# Mutating a nanobody against a death domain-containing protein

The target is a death domain-containing protein: MIQYLSQRENEVEHINSICFRLFDIWCERRCVTPLGYLMHCWPLVDSGPKAVRRVGETLRELRKWHQAELDSDVAAMLRELSDCVDEVLLRVVPEPPALRGIRLSS

The starting nanobody, numbered sequentially along its chain, is: EVQLLESGGGEVQPGGSLRLSCAASGFTLSNSWSHWYRQAPGKQREWVSTIVYNDWTFYAESVKGRFTISRDNAKNTLYLQMSSLRAEDTAVYYCARQPRRYYPDFVWGQGTLVTVKP

The predicted pose of the binder on its target:
């Protein structure tokens, strides 16, 4: 276990925390449309870039098509979430990165 | 300890009906959010329905009006009543449990196969 906790894993945990808050809010307010978007990309199956990218893409579509239905507190949370997704994806190249120096077996 | 066990899957003709069950053990369903998901071969997992602790229900657009989620607290069992089934409903169906108060991953069942044959 050369590198057990990565910055990416911490950032993905932050993404999950925001998604949980959005889920709780949208259930309480009975906002079915945004809830449906969230539940198609969350929970994450793993901390990998594919799952994280799906969150970003899905919630971008929510903002594109339903922005008028998003209260200002939710809009701020979605911006924070988008920033976290972008940071995770900027550390992962579009093709699989070389895991040089990190001993991981498949 | 904490387990979810799906049952009730099988083969059915288009337009038919099935009821899926998800028996929970090691926790009380009424104190958590419960979900149904499905995954067809070669596709991403798809959200189907949610029932929250106050019995509010939510459905994906693709199943609204055809599927009904419910919970029997005495049997600690989650249900998905499916009707007007279509070929595109063919998938492995999973129940999932989400605690309300803190941040663990979802607890998933093993899945039950539903096949809608033309």
């Amino acid at each position: 276990m050369i590198q057990y906790l990565s910055q990416r894993e911490n950032e993905v945990e932050h993404i999950n925390s925001i998604c949980f808050r959005l889920f709780d809010i949208w259930c309480e307010r009975r906002c079915v449309t945004p809830l449906g978007y969230l539940m198609h990309c969350w929970p994450l199956v793993d901390s990998g870039p594919k799952a994280v990218r799906r969150v970003g893409e899905t919630l971008r579509e929510l903002r594109k098509w339903h922005q008028a239905e998003l209260d200002s507190d939710v809009a701020a949370m979605l911006r924070e979430l988008s920033d976290c997704v972008d940071e995770v994806l900027l550390r992962v190249v579009p093709e699989p990165p070389a895991l040089r120096g990190i001993r991981l077996s498949s | 300890e904490v387990q979810l066990l799906e049952s009730g899957g099988g083969e059915v003709q288009p337009g038919g009906s099935l009821r899926l069950s998800c028996a929970a053990s090691g926790f009380t369903l009424s104190n958590s959010w419960s979900h149904w998901y499905r995954q067809a071969p070669g596709k991403q997992r798809e959200w189907v329905s949610t029932i929250v602790y106050n019995d509010w229900t939510f459905y994906a657009e693709s199943v609204k009006g055809r599927f009904t989620i419910s919970r029997d607290n005495a049997k600690n069992t989650l249900y998905l009543q499916m009707s007007s089934l279509r070929a595109e409903d063919t998938a492995v169906y999973y129940c999932a449990r989400q605690p309300r108060r803190y941040y663990p991953d979802f607890v998933w069942g093993q899945g039950t196969l539903v096949t809608v044959k033309p």

All structures and effects on binding described here come from computed models of the complex, not from measurements.

## Step 1: Trp33→Met + Trp56→Phe

The double mutation Trp33→Met + Trp56→Phe ranks worse than the starting design, which remains the parent sequence. In the parent, Trp33 of CDR1 lies against target Phe20 and Phe23, while Trp56 of CDR2 covers target Cys27, Glu28 and Arg30. Both replacements offer less surface for packing, but the variant cannot be placed reliably on the target, and neither can be blamed alone.

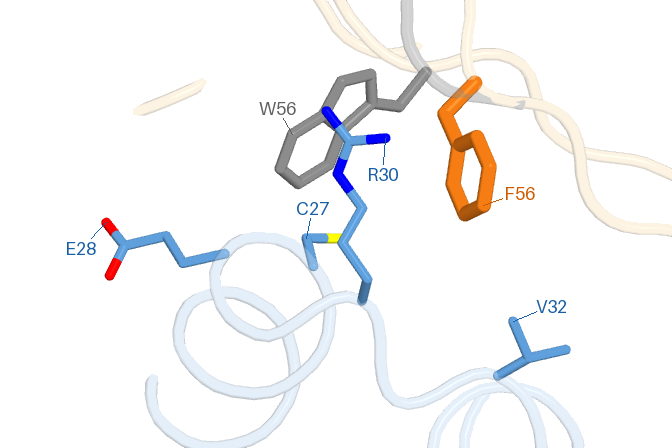
Trp56→Phe is shown near target Cys27, Glu28, Arg30 and Val32, with the old side chain gray, the new one orange and target residues blue. Only one of the repeated predictions is pictured each time, with dashes for its possible hydrogen bonds; the text counts only contacts that most of the models share.

## Step 2: Thr57→Tyr + Phe106→Ile

Thr57→Tyr + Phe106→Ile gives a predicted loss and is dropped. Thr57 in CDR2 has no consistent target contact, whereas Phe106 in CDR3 rests on Pro43 in a target loop. One mutation adds an aromatic ring and the other removes one. With no dependable model of the new complex, the contacts do not reveal which matters.

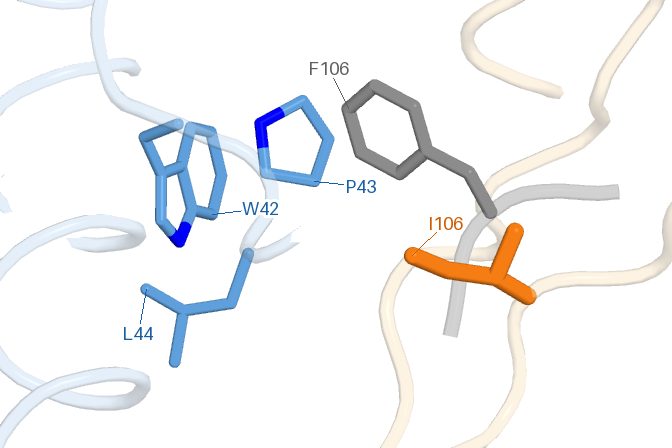
Phe106→Ile is shown beside target Trp42, Pro43 and Leu44.

## Step 3: Trp56→Tyr + Phe58→Met

Together, Trp56→Tyr + Phe58→Met are predicted to destabilize the complex, so the parent sequence stands. These CDR2 neighbors share target Cys27, with Trp56 also reaching target Glu28 and Arg30, and Phe58 reaching target Leu35. Reshaping both may loosen this patch, although the variant's position on the target is uncertain.

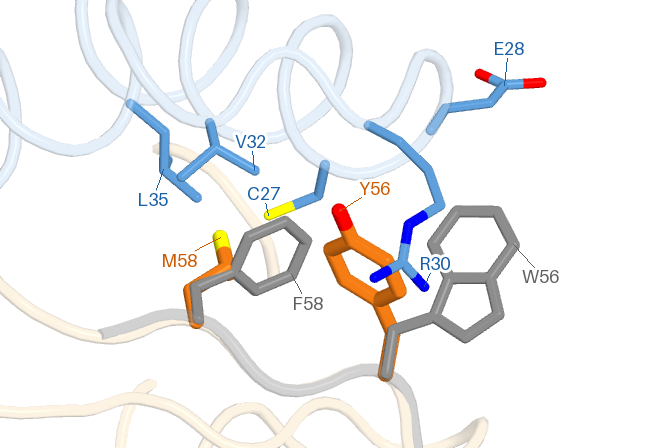
Trp56→Tyr + Phe58→Met is overlaid on the parent's pose near target Cys27, Glu28, Arg30 and Leu35.

## Step 4: Tyr103→Phe + Asp105→Asn

Tyr103→Phe + Asp105→Asn gives a predicted gain, and both mutations enter the parent sequence. Neither original CDR3 residue engages the target consistently. Afterward, Phe103 just grazes target Glu13, and Asn105 has no regular partner in this model. Removing a hydroxyl and a negative charge may make the loop easier to bring near the target, but the contacts explain little.

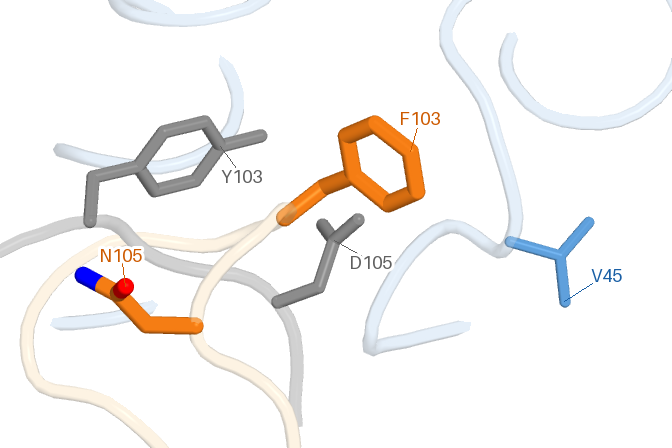
Tyr103→Phe + Asp105→Asn is shown with target Val45, the old binder laid onto the new pose.

## Step 5: His35→Tyr

His35→Tyr ranks far worse and is discarded. His35 of CDR1 sits against target Phe23, while the tyrosine variant finds no well-defined binding position. Because this is a single mutation, the loss belongs to this site. A likely reason is that the space beside target Phe23 holds a compact imidazole but not a longer phenol.

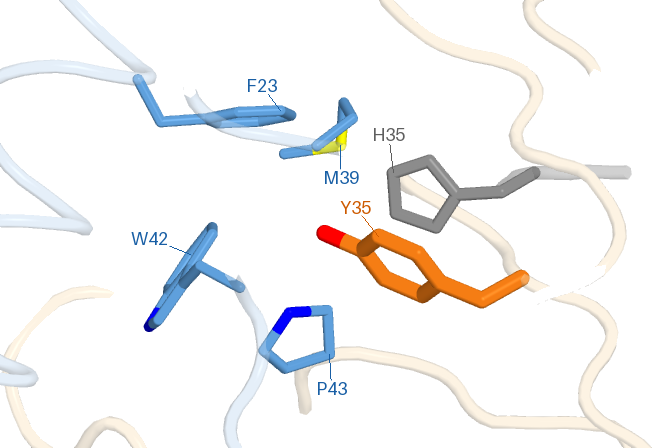
His35→Tyr is shown among target Phe23, Met39, Trp42 and Pro43.

## Step 6: Asn31→Asp + Trp56→Phe

Asn31→Asp + Trp56→Phe leaves the ranking essentially unchanged and is not adopted. Position 31 in CDR1 makes no lasting contact with either side chain. The binder's Phe56 keeps the contact with target Arg30 but gives up the one with target Glu28. The smaller ring appears tolerable, which suggests, without proving, that Trp33→Met drives the loss in step 1.

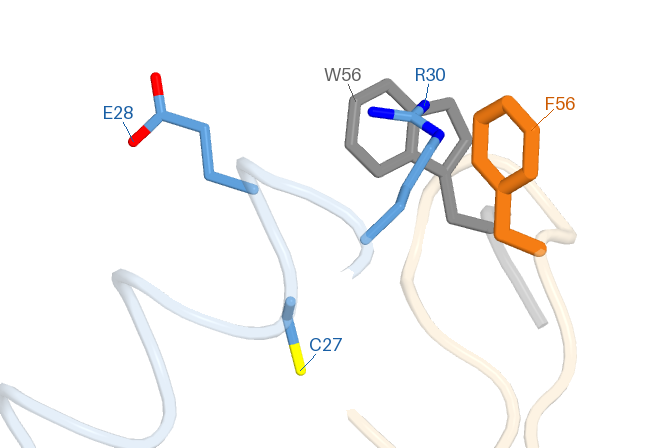
Trp56→Phe is shown beside target Cys27, Glu28 and Arg30.

## Step 7: Phe58→Met

On its own, Phe58→Met produces a predicted loss, so phenylalanine stays. Its ring spans target Cys27, Arg30, Val32 and Leu35, of which methionine retains only Leu35. The binder's Trp56 also trades target Glu28 for Leu35. A broad, rigid ring probably fills this largely nonpolar patch better than a narrow, flexible chain.

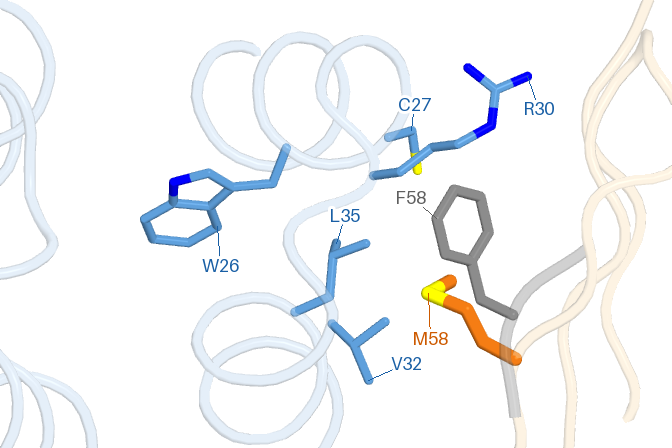
Phe58→Met is shown with target Trp26, Cys27, Arg30, Val32 and Leu35.

## Step 8: Tyr53→Ala + Arg100→Tyr

Tyr53→Ala + Arg100→Tyr is predicted to destabilize the complex severely and is rejected. In the parent, Tyr53 of CDR2 only brushes target Glu28, and Arg100 of CDR3 only brushes target Phe20. The variant has no reliable docking arrangement. Such light contacts do not account for so large a loss, and altered charge or loop shape may contribute.

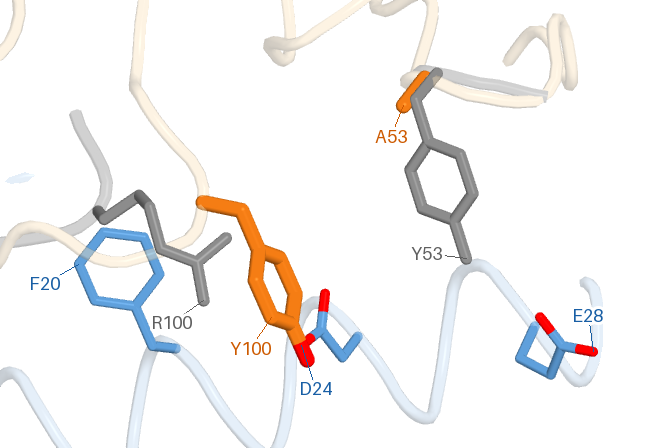
Tyr53→Ala + Arg100→Tyr is overlaid on the parent's pose near target Phe20, Asp24 and Glu28.

## Step 9: Phe58→Trp + Arg100→Asn

With Phe58→Trp + Arg100→Asn, the design ranks far worse, and the parent sequence is retained. No trustworthy placement emerges for the variant. Tryptophan may be too bulky where Phe58 meets target Cys27, Arg30, Val32 and Leu35, while asparagine lacks the charge and reach of Arg100 near target Phe20. This loss and the preceding one both involve Arg100, though neither isolates it.

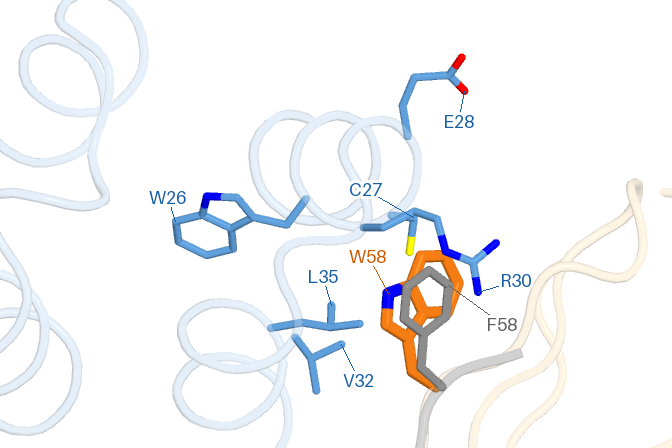
Phe58→Trp is overlaid on the parent's pose near target Cys27, Arg30, Val32 and Leu35.

## Step 10: Trp56→Val + Phe106→Pro

The predicted effect of Trp56→Val + Phe106→Pro is about neutral, and the pair is not carried forward. Val56 still meets target Arg30, though not Glu28, and Pro106 takes over the contact with target Pro43. The binder's Val52 loses touch with target Cys27. Neither mutated position seems to require a large aromatic side chain.

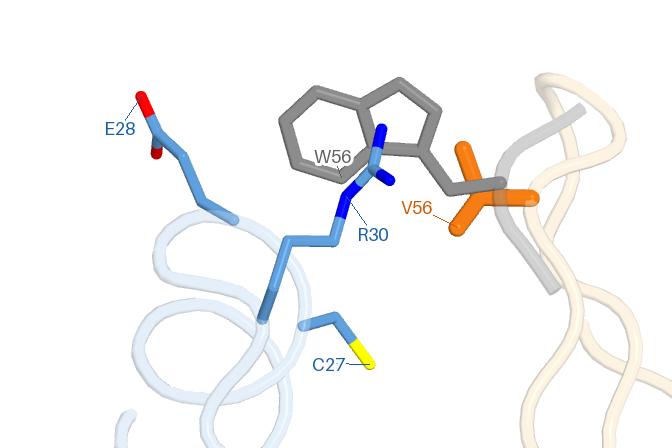
Trp56→Val is shown beside target Cys27, Glu28 and Arg30.

## Step 11: Pro99→Asp + Phe106→Ile

Pro99→Asp + Phe106→Ile ranks better and becomes the parent sequence. In CDR3, Asp99 gives up proline's faint contact with target Phe20, while Ile106 stays on target Pro43. The nanobody shifts, so that Arg100 settles against target Phe20 and Trp56 moves from target Glu28 to Val32 and Leu35. Meanwhile its His35 leaves target Phe23, and its Phe58 leaves target Arg30.

Replacing proline may free the loop to seat differently, but the credit cannot be divided. Isoleucine is acceptable here, which casts suspicion on Thr57→Tyr in step 2, albeit in a different parent.

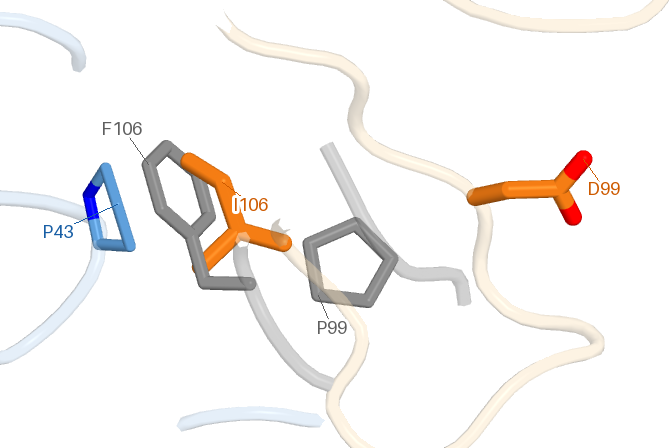
Pro99→Asp + Phe106→Ile is shown with target Pro43.

## Step 12: Val52→Phe

Val52→Phe brings a large predicted loss and is set aside. Val52 of CDR2 nestles against target Phe23, and with phenylalanine in its place no convincing complex is obtained. The binder's Trp33 and Phe58 also gather around that target ring, so the added bulk probably overcrowds the site.

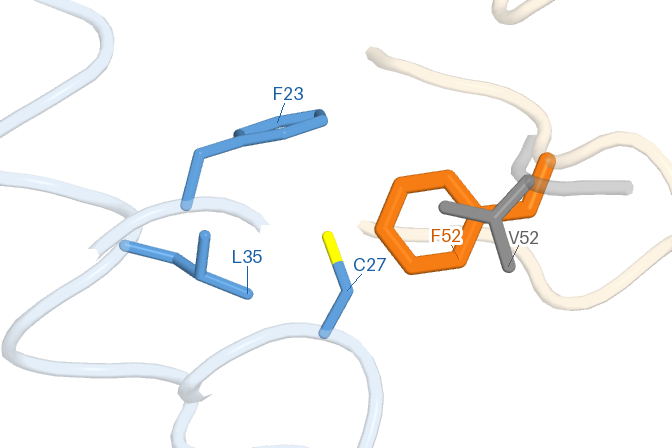
Val52→Phe is shown near target Phe23, Cys27 and Leu35.

## Step 13: Ser34→Met

Ser34→Met is predicted to stabilize the complex and joins the parent sequence. Neither side chain at this CDR1 position makes a persistent target contact, but the neighboring His35 regains its contact with target Phe23. This position usually points into the core of an antibody domain. Methionine may fill that core better than serine and so steady the binding residues on either side.

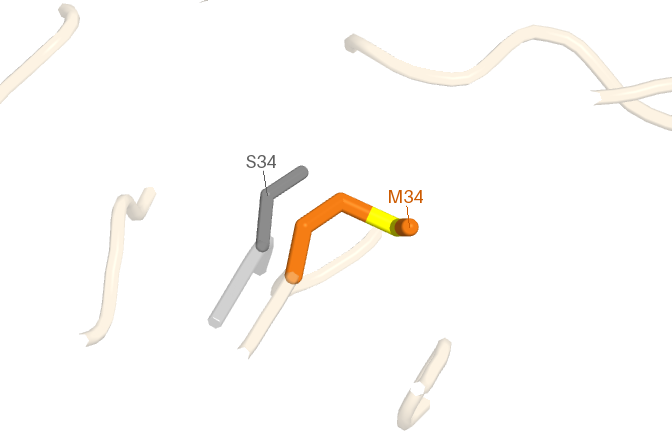
Ser34→Met is shown with no target residue close enough to be drawn.

## Step 14: Trp33→Leu

The Trp33→Leu variant ranks far worse, and tryptophan is kept. The indole stretches across Phe20, Phe23 and Asp24 on a target helix, whereas leucine reaches only Phe23. The binder's His35 slips off target Phe23, and its Trp56 exchanges target Val32 and Leu35 for Glu28.

Framework Tyr37 gains a hydrogen bond to the backbone of target Met39 and a contact with target Pro43, but these do not compensate. The site appears to need the breadth of tryptophan as well as its hydrophobicity.

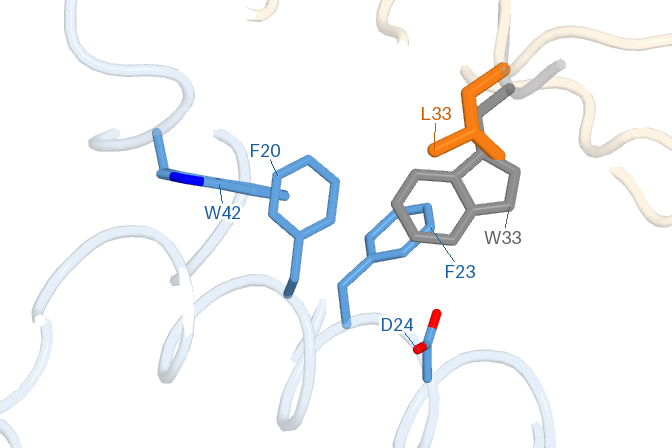
Trp33→Leu is shown with target Phe20, Phe23, Asp24 and Trp42.

## Step 15: Arg100→Tyr + Phe103→Trp

For Arg100→Tyr + Phe103→Trp, the predicted loss is large, and neither mutation is kept. In the current parent, Arg100 lies along target Phe20 and forms a salt bridge with target Asp24, while Phe103 has no stable contact. The variant's binding mode is unresolved. Tyrosine cannot form the salt bridge, a plausible cause given the other losses involving Arg100, though the bulkier Trp103 may share the blame.

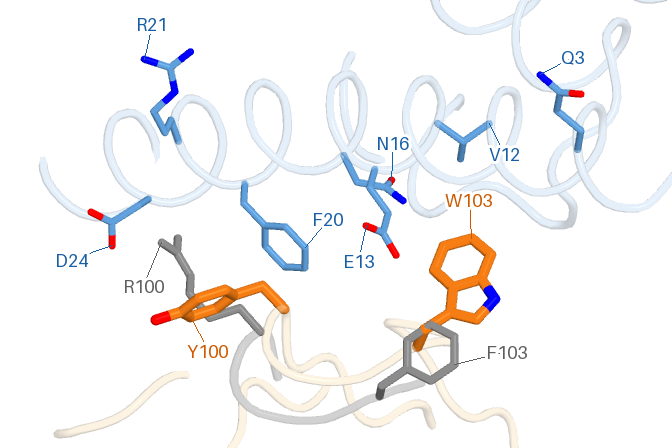
Arg100→Tyr + Phe103→Trp is shown near target Glu13, Asn16, Phe20 and Asp24.

## Step 16: Gln98→Arg

Gln98→Arg is predicted to destabilize the complex greatly, leaving the parent sequence unchanged. Gln98 of CDR3 fits against target Phe20 and Trp42, and the arginine variant cannot be positioned with confidence. A longer, charged side chain may be hard to bury beside these rings.

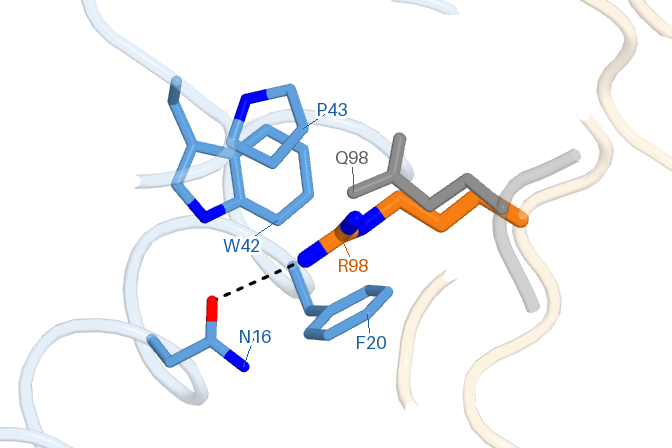
Gln98→Arg is shown among target Asn16, Phe20, Trp42 and Pro43.

## Step 17: Trp33→Arg + Val52→Ile

Trp33→Arg + Val52→Ile ranks far worse and is dropped. Arg33 keeps target Phe23 and forms a salt bridge with target Asp24, but no longer covers target Phe20. Position 52 switches from target Phe23 to Cys27. The binder's Trp56 also loses target Leu35, and its Phe58 loses target Phe23 and Met39. Either mutation may contribute, and the new salt bridge apparently cannot repay the lost packing.

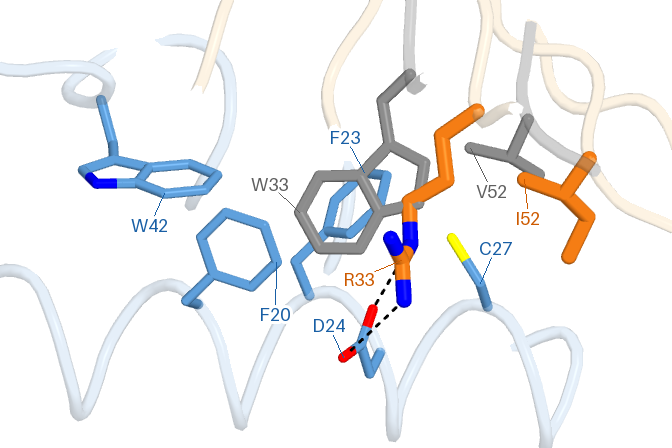
Trp33→Arg + Val52→Ile is shown with target Phe20, Phe23, Asp24 and Cys27.

## Step 18: Tyr53→Met + Phe58→Arg

Tyr53→Met + Phe58→Arg results in a large predicted loss and is not adopted. Tyr53 only skims target Glu28, but Phe58 now sits among target Phe23, Val32, Leu35 and Met39. A charge in that hydrophobic cluster is the likelier cause, although the mutations are not separated and the variant yields no dependable structure of the complex.

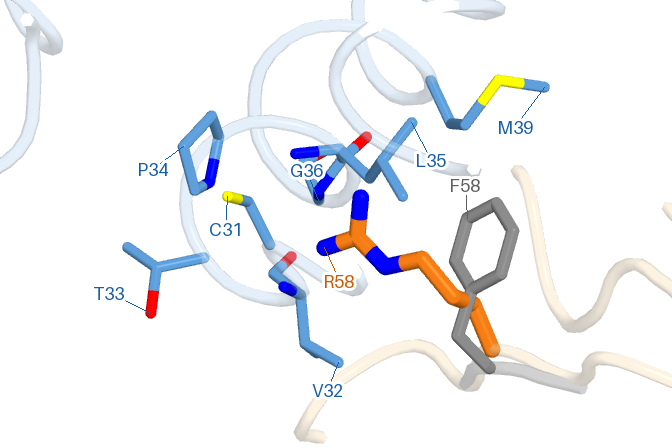
Phe58→Arg is overlaid on the parent's pose near target Val32, Leu35, Gly36 and Met39.

## Ser34→Met + Pro99→Asp + Tyr103→Phe + Asp105→Asn + Phe106→Ile

The highest-ranked design carries the mutations from steps 4, 11 and 13. It ranks far better than the start, and its interface is predicted with confidence.

Its sequence is: EVQLLESGGGEVQPGGSLRLSCAASGFTLSNSWMHWYRQAPGKQREWVSTIVYNDWTFYAESVKGRFTISRDNAKNTLYLQMSSLRAEDTAVYYCARQDRRYFPNIVWGQGTLVTVKP

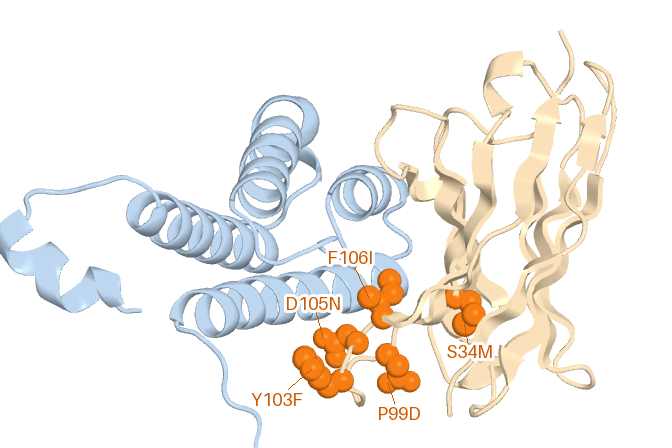
The whole final complex is shown with the target pale blue, the binder pale orange and the side chains that differ from the start as orange spheres.

## What the predictions favor against this target

The predictions favor a binder that closely covers the hydrophobic helical surface formed by target Phe20, Phe23, Val32, Leu35 and Met39. Broad rings suit binder positions 33 and 58, tryptophan and phenylalanine respectively. Compact His35 and Val52 fit around target Phe23, and neutral Gln98 suits target Phe20 and Trp42.

In the final model, the binder's Arg100 pairs with target Asp24, and its Asn105 now hydrogen-bonds to target Asn16. Both also lean on target Phe20, though neither is tested alone. The framework adds contacts that no step probes: Tyr37 hydrogen-bonds to the backbone of target Trp42, Gln44 hydrogen-bonds to target Arg54, and Trp47 covers target Gly36, Met39 and His40.

Methionine is favored over serine at binder position 34, probably as internal support, and positions 56 and 106 accept smaller nonpolar residues in some combinations. The changes to avoid are shrinking Trp33 or Phe58, placing larger aromatic residues at 35 or 52, and putting arginine at 98. On the less direct evidence of paired mutations, the predictions also disfavor arginine at 33 or 58 and the removal of Arg100.